# Mutating a minibinder against Xylella fastidiosa XF_1567/XF_1672

The target is the uncharacterized protein XF_1567/XF_1672 from Xylella fastidiosa.

Target sequence: MRQTRVEVILPPQGVLQPCEAPELGRVDTVRDLLNQTLGWRFAYEQCAAQVRCVAAWAQAASVGQPWSADGCGEEAE

Starting binder sequence: MSKKEKILKEILEILDEYKKMAKKNKKELDKKEKEVKKAYKEAKKKGTEKSKKNFVKAILEYEDLSEKKFYKKKSYEDELLKKIKELQ

Predicted starting complex, target first:
């Protein structure tokens, strides 16, 4: 999507993808449980990265600044 | 205020609430992770049935918390995506 107006610079399509839960299998062992826990933590961190990208976009849009998705992998806290 | 400006303001408000929630969640998850690591070290060191049982309990609690916090974060992300689509 291309934005050419003073109004709003829309975020790229990738930012609009919903966060996904990890695929879960049977949990028969302690190792399975640990792997499942790590799956949730990984999914949590990927979801956090997406929201940080949305936040960077929203801040730029609120002040009329140009925004680029190239920095969406950066942690800007 | 225009419709697009109102939606952007709503998005910024959701992001503010998300930031507070994420800070709190990170602290809770980090604490639980430390509890699991401590329980693991105790189970390796002592090898007793009680220490092994405590380790399994710590992992179960950590797994449950991790799942709950993921869905909490996802609910915010879902709301944000909905609002962004309203701009389009």
């Amino acid at each position: 999507m291309r934005q050419t107006r003073v109004e709003v610079i829309l975020p790229p399509q990738g930012v609009l993808q919903p966060c996904e839960a990890p695929e879960l299998g049977r949990v028969d062992t302690v190792r399975d449980l640990l792997n499942q826990t790590l799956g949730w933590r990984f999914a949590y961190e990927q979801c956090a990265a997406q929201v940080r990208c949305v936040a960077a976009w929203a801040q730029a849009a609120s002040v009329g600044q140009p925004w680029s998705a190239d920095g969406c992998g950066e942690e800007a806290e | 205020m225009s419709k697009k400006e109102k939606i952007l303001k709503e998005i910024l408000e959701i992001l503010d609430e998300y930031k507070k929630m994420a800070k709190k969640n990170k602290k809770e998850l980090d604490k639980k992770e430390k509890e699991v690591k401590k329980a693991y070290k105790e189970a390796k060191k002592k090898g007793t049935e009680k220490s092994k049982k405590n380790f399994v309990k710590a992992i179960l609690e950590y797994e449950d918390l991790s799942e709950k916090k993921f869905y909490k974060k996802k609910s915010y992300e879902d709301e944000l995506l909905k609002k962004i689509k309203e701009l389009q």

The structures and binding effects described here, however plausible, are computed predictions and have not been measured.

## 1. K73S

With K73S, in the binder's second helix, predicted affinity rises sharply. Lys73 hydrogen-bonds to target Tyr44 and lies against Cys47 and Ala48, whereas serine touches only Cys47. Binder Phe70 now reaches target Tyr44, and binder Asp30 gains a salt bridge to target Arg41. The long lysine may have been keeping the surfaces from settling together. This design becomes the parent sequence.

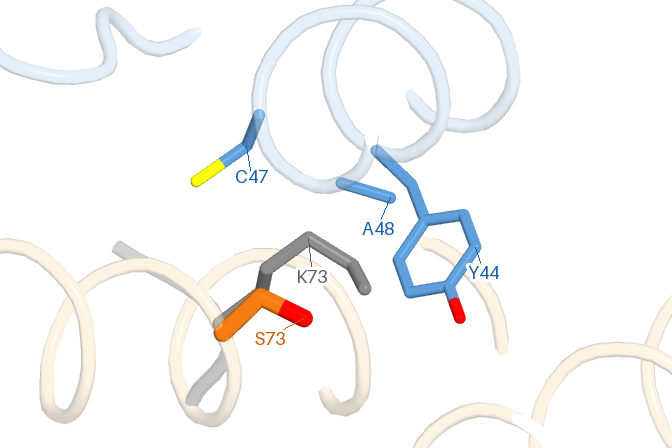
K73S beside target Tyr44, Cys47 and Ala48, with the old side chain gray, the new one orange and target residues blue. In every panel, a dashed line is a polar contact in that particular model; only those that persist from model to model count as bonds in the text.

## 2. L8I/Y62L

The L8I/Y62L design is predicted to bind more weakly. In the first helix, Ile8 keeps leucine's contacts with target Ala61 and Ser62 but loses Trp57. In the second, Leu62 still meets target Thr37 but gives up tyrosine's packing and hydrogen bond with Arg41. Either loss could be responsible, and neither mutation is kept.

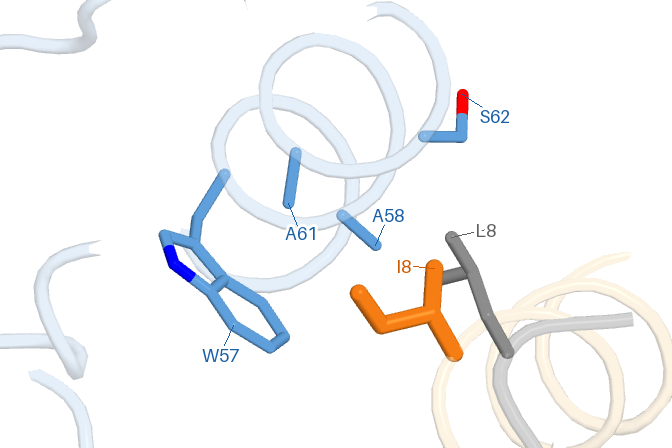
L8I with target Trp57, Ala58, Ala61 and Ser62.

## 3. F70I

Predicted affinity falls steeply with F70I. Binder Phe70 sits between the target's Cys19–Ala21 loop and its helical residues Trp40, Ala43, Tyr44 and Cys47. With isoleucine, the binder cannot be placed reliably, so there are no new contacts to compare. A shorter, branched side chain probably cannot fill the space of the flat ring. Phe70 stays.

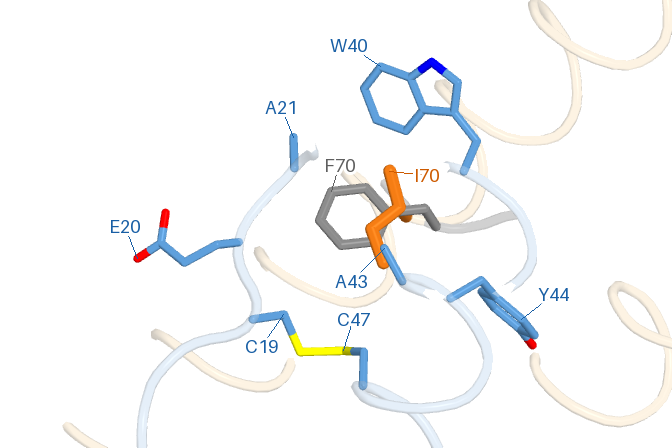
F70I among target Cys19, Glu20, Ala21, Trp40, Ala43, Tyr44 and Cys47.

## 4. Y18H/L81I

Y18H/L81I is expected to enhance affinity slightly. In the first helix, His18 retains tyrosine's contact with target Val51 and adds Ala48, while binder Asn25 gains a hydrogen bond to target Tyr44. In the second, Ile81 only grazes target Leu16 and Pro18, where leucine rested against both. The gains around the smaller ring may outweigh that looser fit, but the two effects cannot be separated. Both mutations enter the parent sequence.

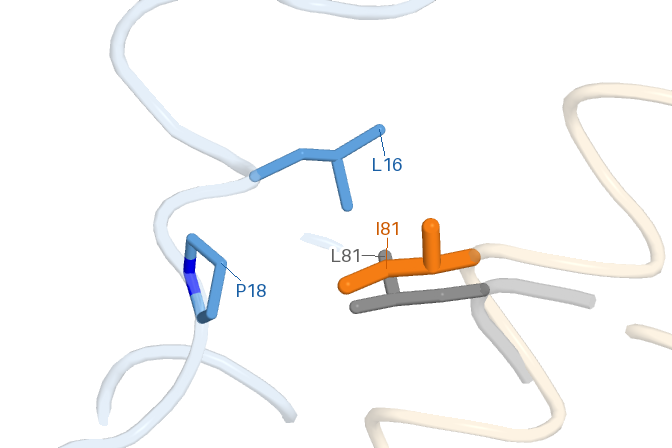
L81I next to target Leu16 and Pro18.

## 5. A22L/K69D

Predicted affinity decreases greatly with A22L/K69D. Binder Ala22 hardly reaches target Tyr44, while Leu22 presses against it and Ala48 and adds a backbone hydrogen bond. Asp69 touches target Tyr44 as lysine did. However, binder His18 loses target Ala48, binder Asn25 loses its hydrogen bond, and binder Glu33 loses its salt bridge to target Arg41. Leucine may crowd its neighbors, or the charge reversal may disturb the local electrostatics. The pair is dropped.

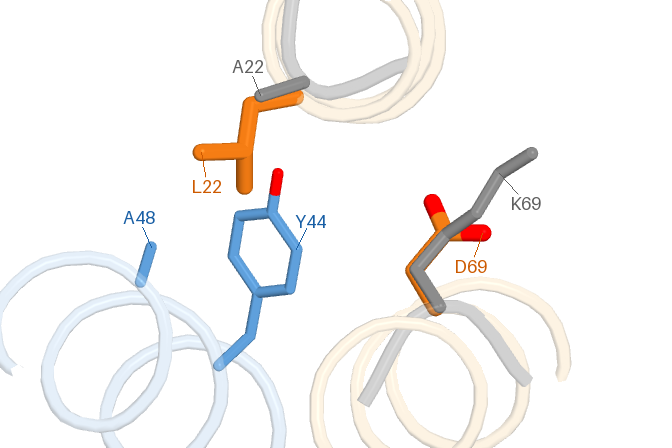
A22L/K69D with target Tyr44 and Ala48.

## 6. F70Y

F70Y leaves predicted affinity about the same. Tyrosine preserves the ring's contacts and adds hydrogen bonds to the target backbone from Cys19 to Ala21. Meanwhile, binder Lys74 and Glu77 lose their hydrogen bonds to target Cys19 and Gln50, respectively. The new bonds may merely repay those losses and the cost of taking a hydroxyl out of water. The parent sequence keeps phenylalanine.

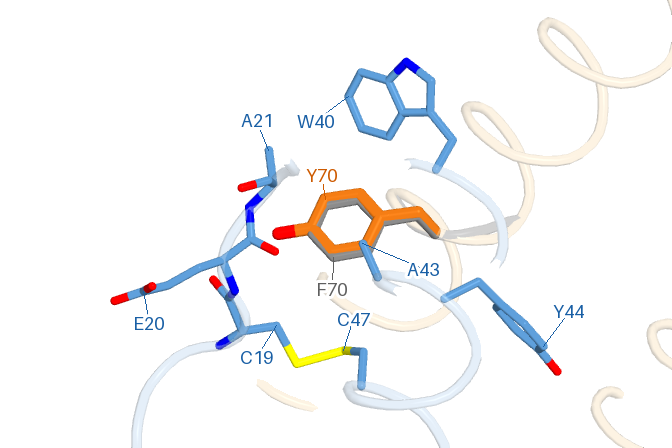
F70Y among target Cys19, Glu20, Ala21, Trp40, Ala43, Tyr44 and Cys47.

## 7. L12F

The binder is predicted to bind more tightly with L12F, in the first helix. Leu12 touches only target Ala58, whereas phenylalanine extends to Gln59 and Ser62. The target's small alanine and serine side chains plausibly leave room for a broad ring to lie along the helix and bury more surface. Phe12 is carried forward.

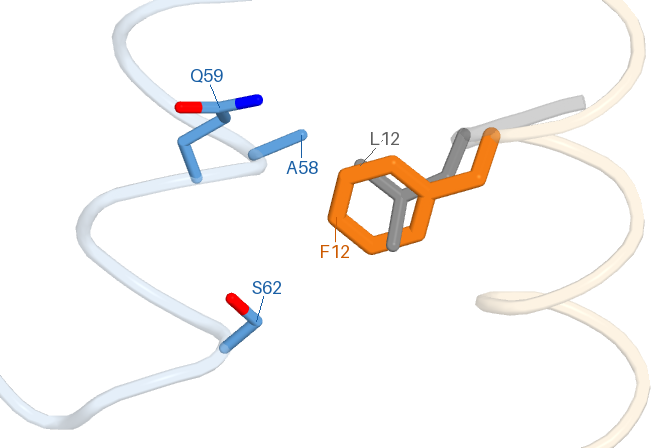
L12F beside target Ala58, Gln59 and Ser62.

## 8. K74R

With K74R, predicted affinity probably falls. Arginine, like lysine, touches target Cys19 and hydrogen-bonds to its backbone, so the local contacts do not explain a difference. Farther away, binder Lys4 approaches the like-charged target Arg5, though its role is uncertain. Lys74 is retained.

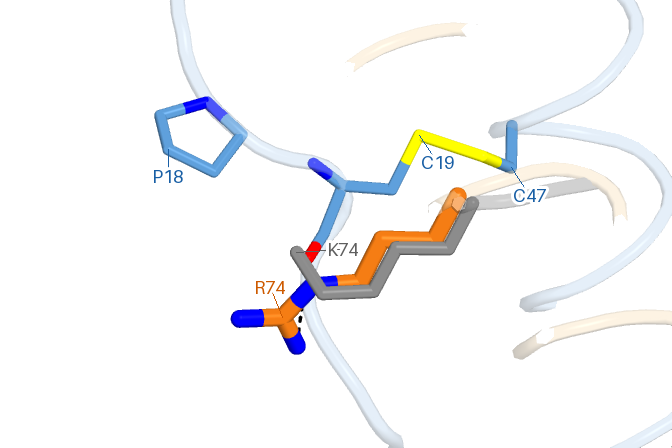
K74R near target Pro18, Cys19 and Cys47.

## 9. L29P/F55W

L29P/F55W is expected to reduce affinity. Binder Leu29 spans target Arg41 and Tyr44, but proline reaches only Arg41. Along the same helix, binder Asn25 and His18 lose their packing against target Tyr44 and Ala48, respectively. Trp55 meets target Val30 just as phenylalanine did. Proline lacks the amide hydrogen that a helix needs, making it the likelier cause, although it is not tested alone. The parent sequence is unchanged.

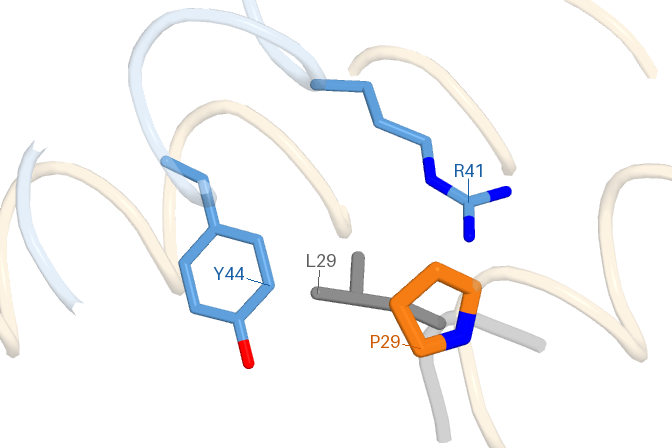
L29P with target Arg41 and Tyr44.

## 10. L29W/I81K

The L29W/I81K design is predicted to bind far more weakly. Trp29 keeps leucine's target partners, Arg41 and Tyr44, but neighboring binder Asp30 loses its salt bridge to that arginine. Lys81 touches target Leu16 as isoleucine did and adds a hydrogen bond to its backbone. The bulky indole may disturb the salt bridge, and a charge may be costly beside a nonpolar stretch of the target. Both mutations are discarded.

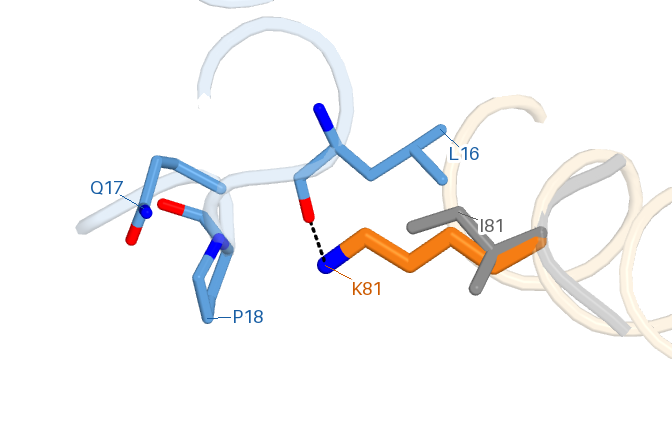
I81K beside target Leu16, Gln17 and Pro18.

## 11. Y62N

Predicted affinity decreases with Y62N. Like leucine in design 2, asparagine keeps target Thr37 but loses both the packing and the hydrogen bond with Arg41. A nonpolar and a polar replacement thus share the same defect, suggesting that this position needs tyrosine's reach, with a ring to lie against the arginine and a hydroxyl to bond with it. Tyr62 stays.

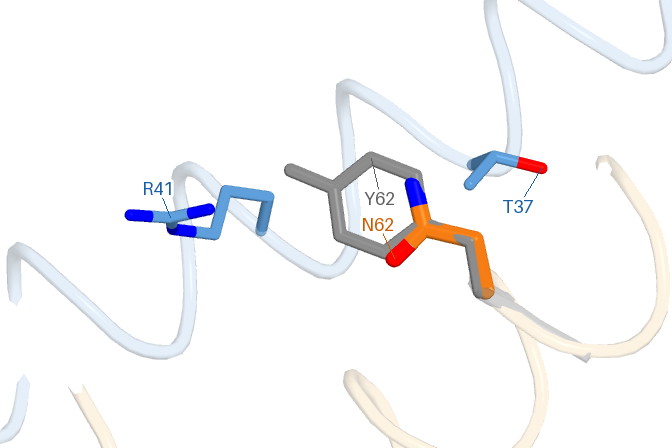
Y62N with target Thr37 and Arg41.

## 12. S73A

S73A makes little difference to predicted affinity. Alanine touches target Tyr44 and Cys47 just as serine does, so the hydroxyl appears dispensable. This supports the idea that the gain in design 1 comes from replacing a long, charged side chain with a small one. The parent sequence keeps serine.

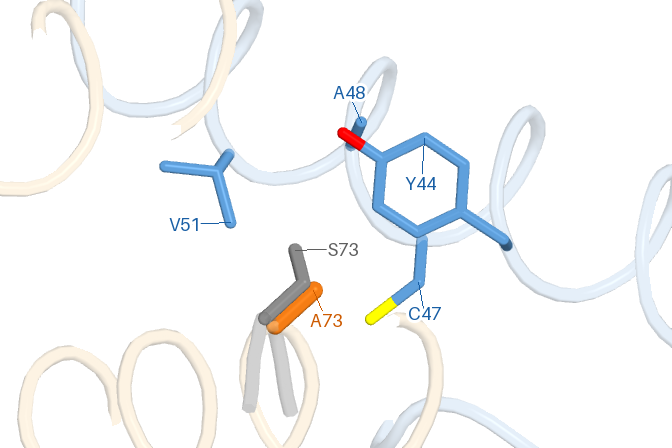
S73A near target Tyr44, Cys47, Ala48 and Val51.

## 13. L8I

On its own, L8I leaves predicted affinity essentially unchanged. In this background, neither leucine nor isoleucine holds a consistent contact with the target. That points toward Y62L as the liability in design 2, with the caveat that binder position 8 did touch the target there. The mutation is not adopted.

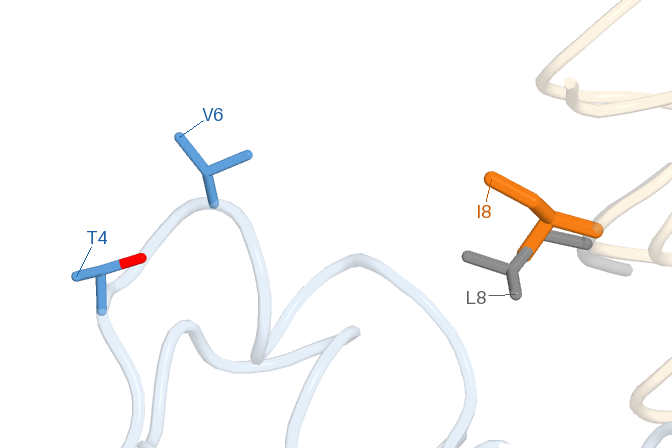
L8I with target Thr4 and Val6.

## 14. L8M/L60I/E63S

Predicted affinity increases slightly with L8M/L60I/E63S. Flexible Met8 reaches target Trp57 and Ala58, where leucine had no lasting contact. Ile60 meets target Leu33 as before. Ser63 keeps target Thr37 but gives up glutamate's hydrogen bond to Gln36 and its packing against Gln36 and Trp40. Methionine's added burial or the removal of a charge could help, but no single mutation can be credited. All three are kept.

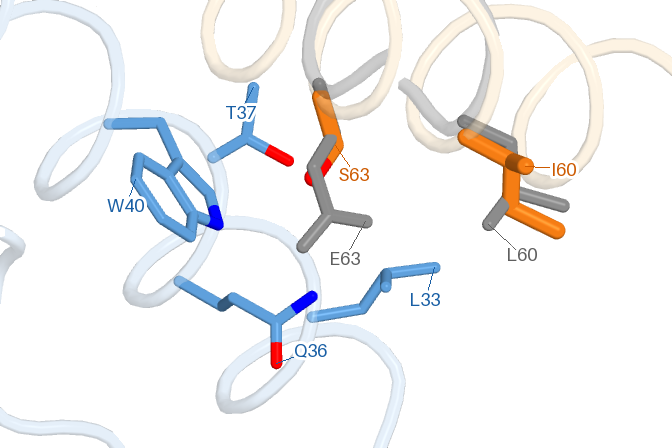
L60I/E63S beside target Leu33, Gln36, Thr37 and Trp40.

## What this target wants from a binder

Design 14 is the best overall. It carries L8M/L12F/Y18H/L60I/E63S/K73S/L81I and is predicted to bind far more tightly than the starting binder.

Final binder sequence: MSKKEKIMKEIFEILDEHKKMAKKNKKELDKKEKEVKKAYKEAKKKGTEKSKKNFVKAIIEYSDLSEKKFYKSKSYEDELIKKIKELQ

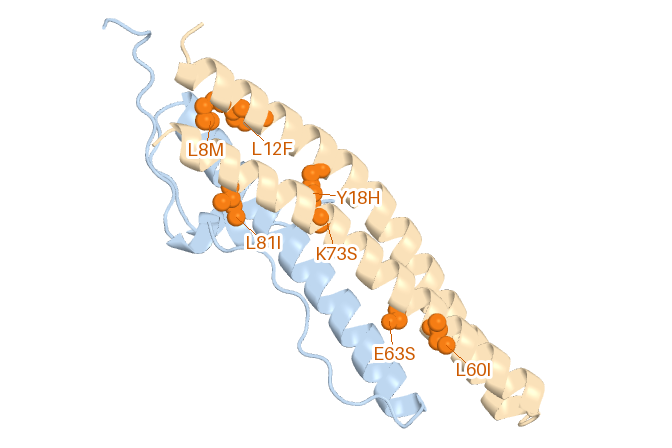
The final complex, with the target pale blue, the binder pale orange and side chains that differ from the start as orange spheres.

At the center of the interface, the predictions favor an aromatic ring at binder position 70, either phenylalanine or tyrosine, between the target's Cys19–Ala21 loop and the helix bearing Trp40 and Tyr44. A turn away, position 73 does best small, as serine or alanine. Around target Arg41, they favor binder Tyr62 and Leu29, with salt bridges from Asp30 and Glu33.

Toward one end, binder Phe12 improves the modelled fit over target Ala58 to Ser62, while binder Met8, Ile84 and Leu87 cover target Trp57. At the other, binder Phe55, Ile59 and Ile60 meet the target's nonpolar Val30, Leu33 and Leu34.

The predictions argue against losing the ring at binder position 62 or 70, against lysine at 73, and probably against arginine at 74. Proline or tryptophan at 29, leucine at 22, aspartate at 69 and lysine at 81 are also suspect, though each appears only in a pair of mutations. Added hydrogen bonds do not reliably raise predicted affinity here; the clearest gains seem to come from matching side-chain size to the space the target offers.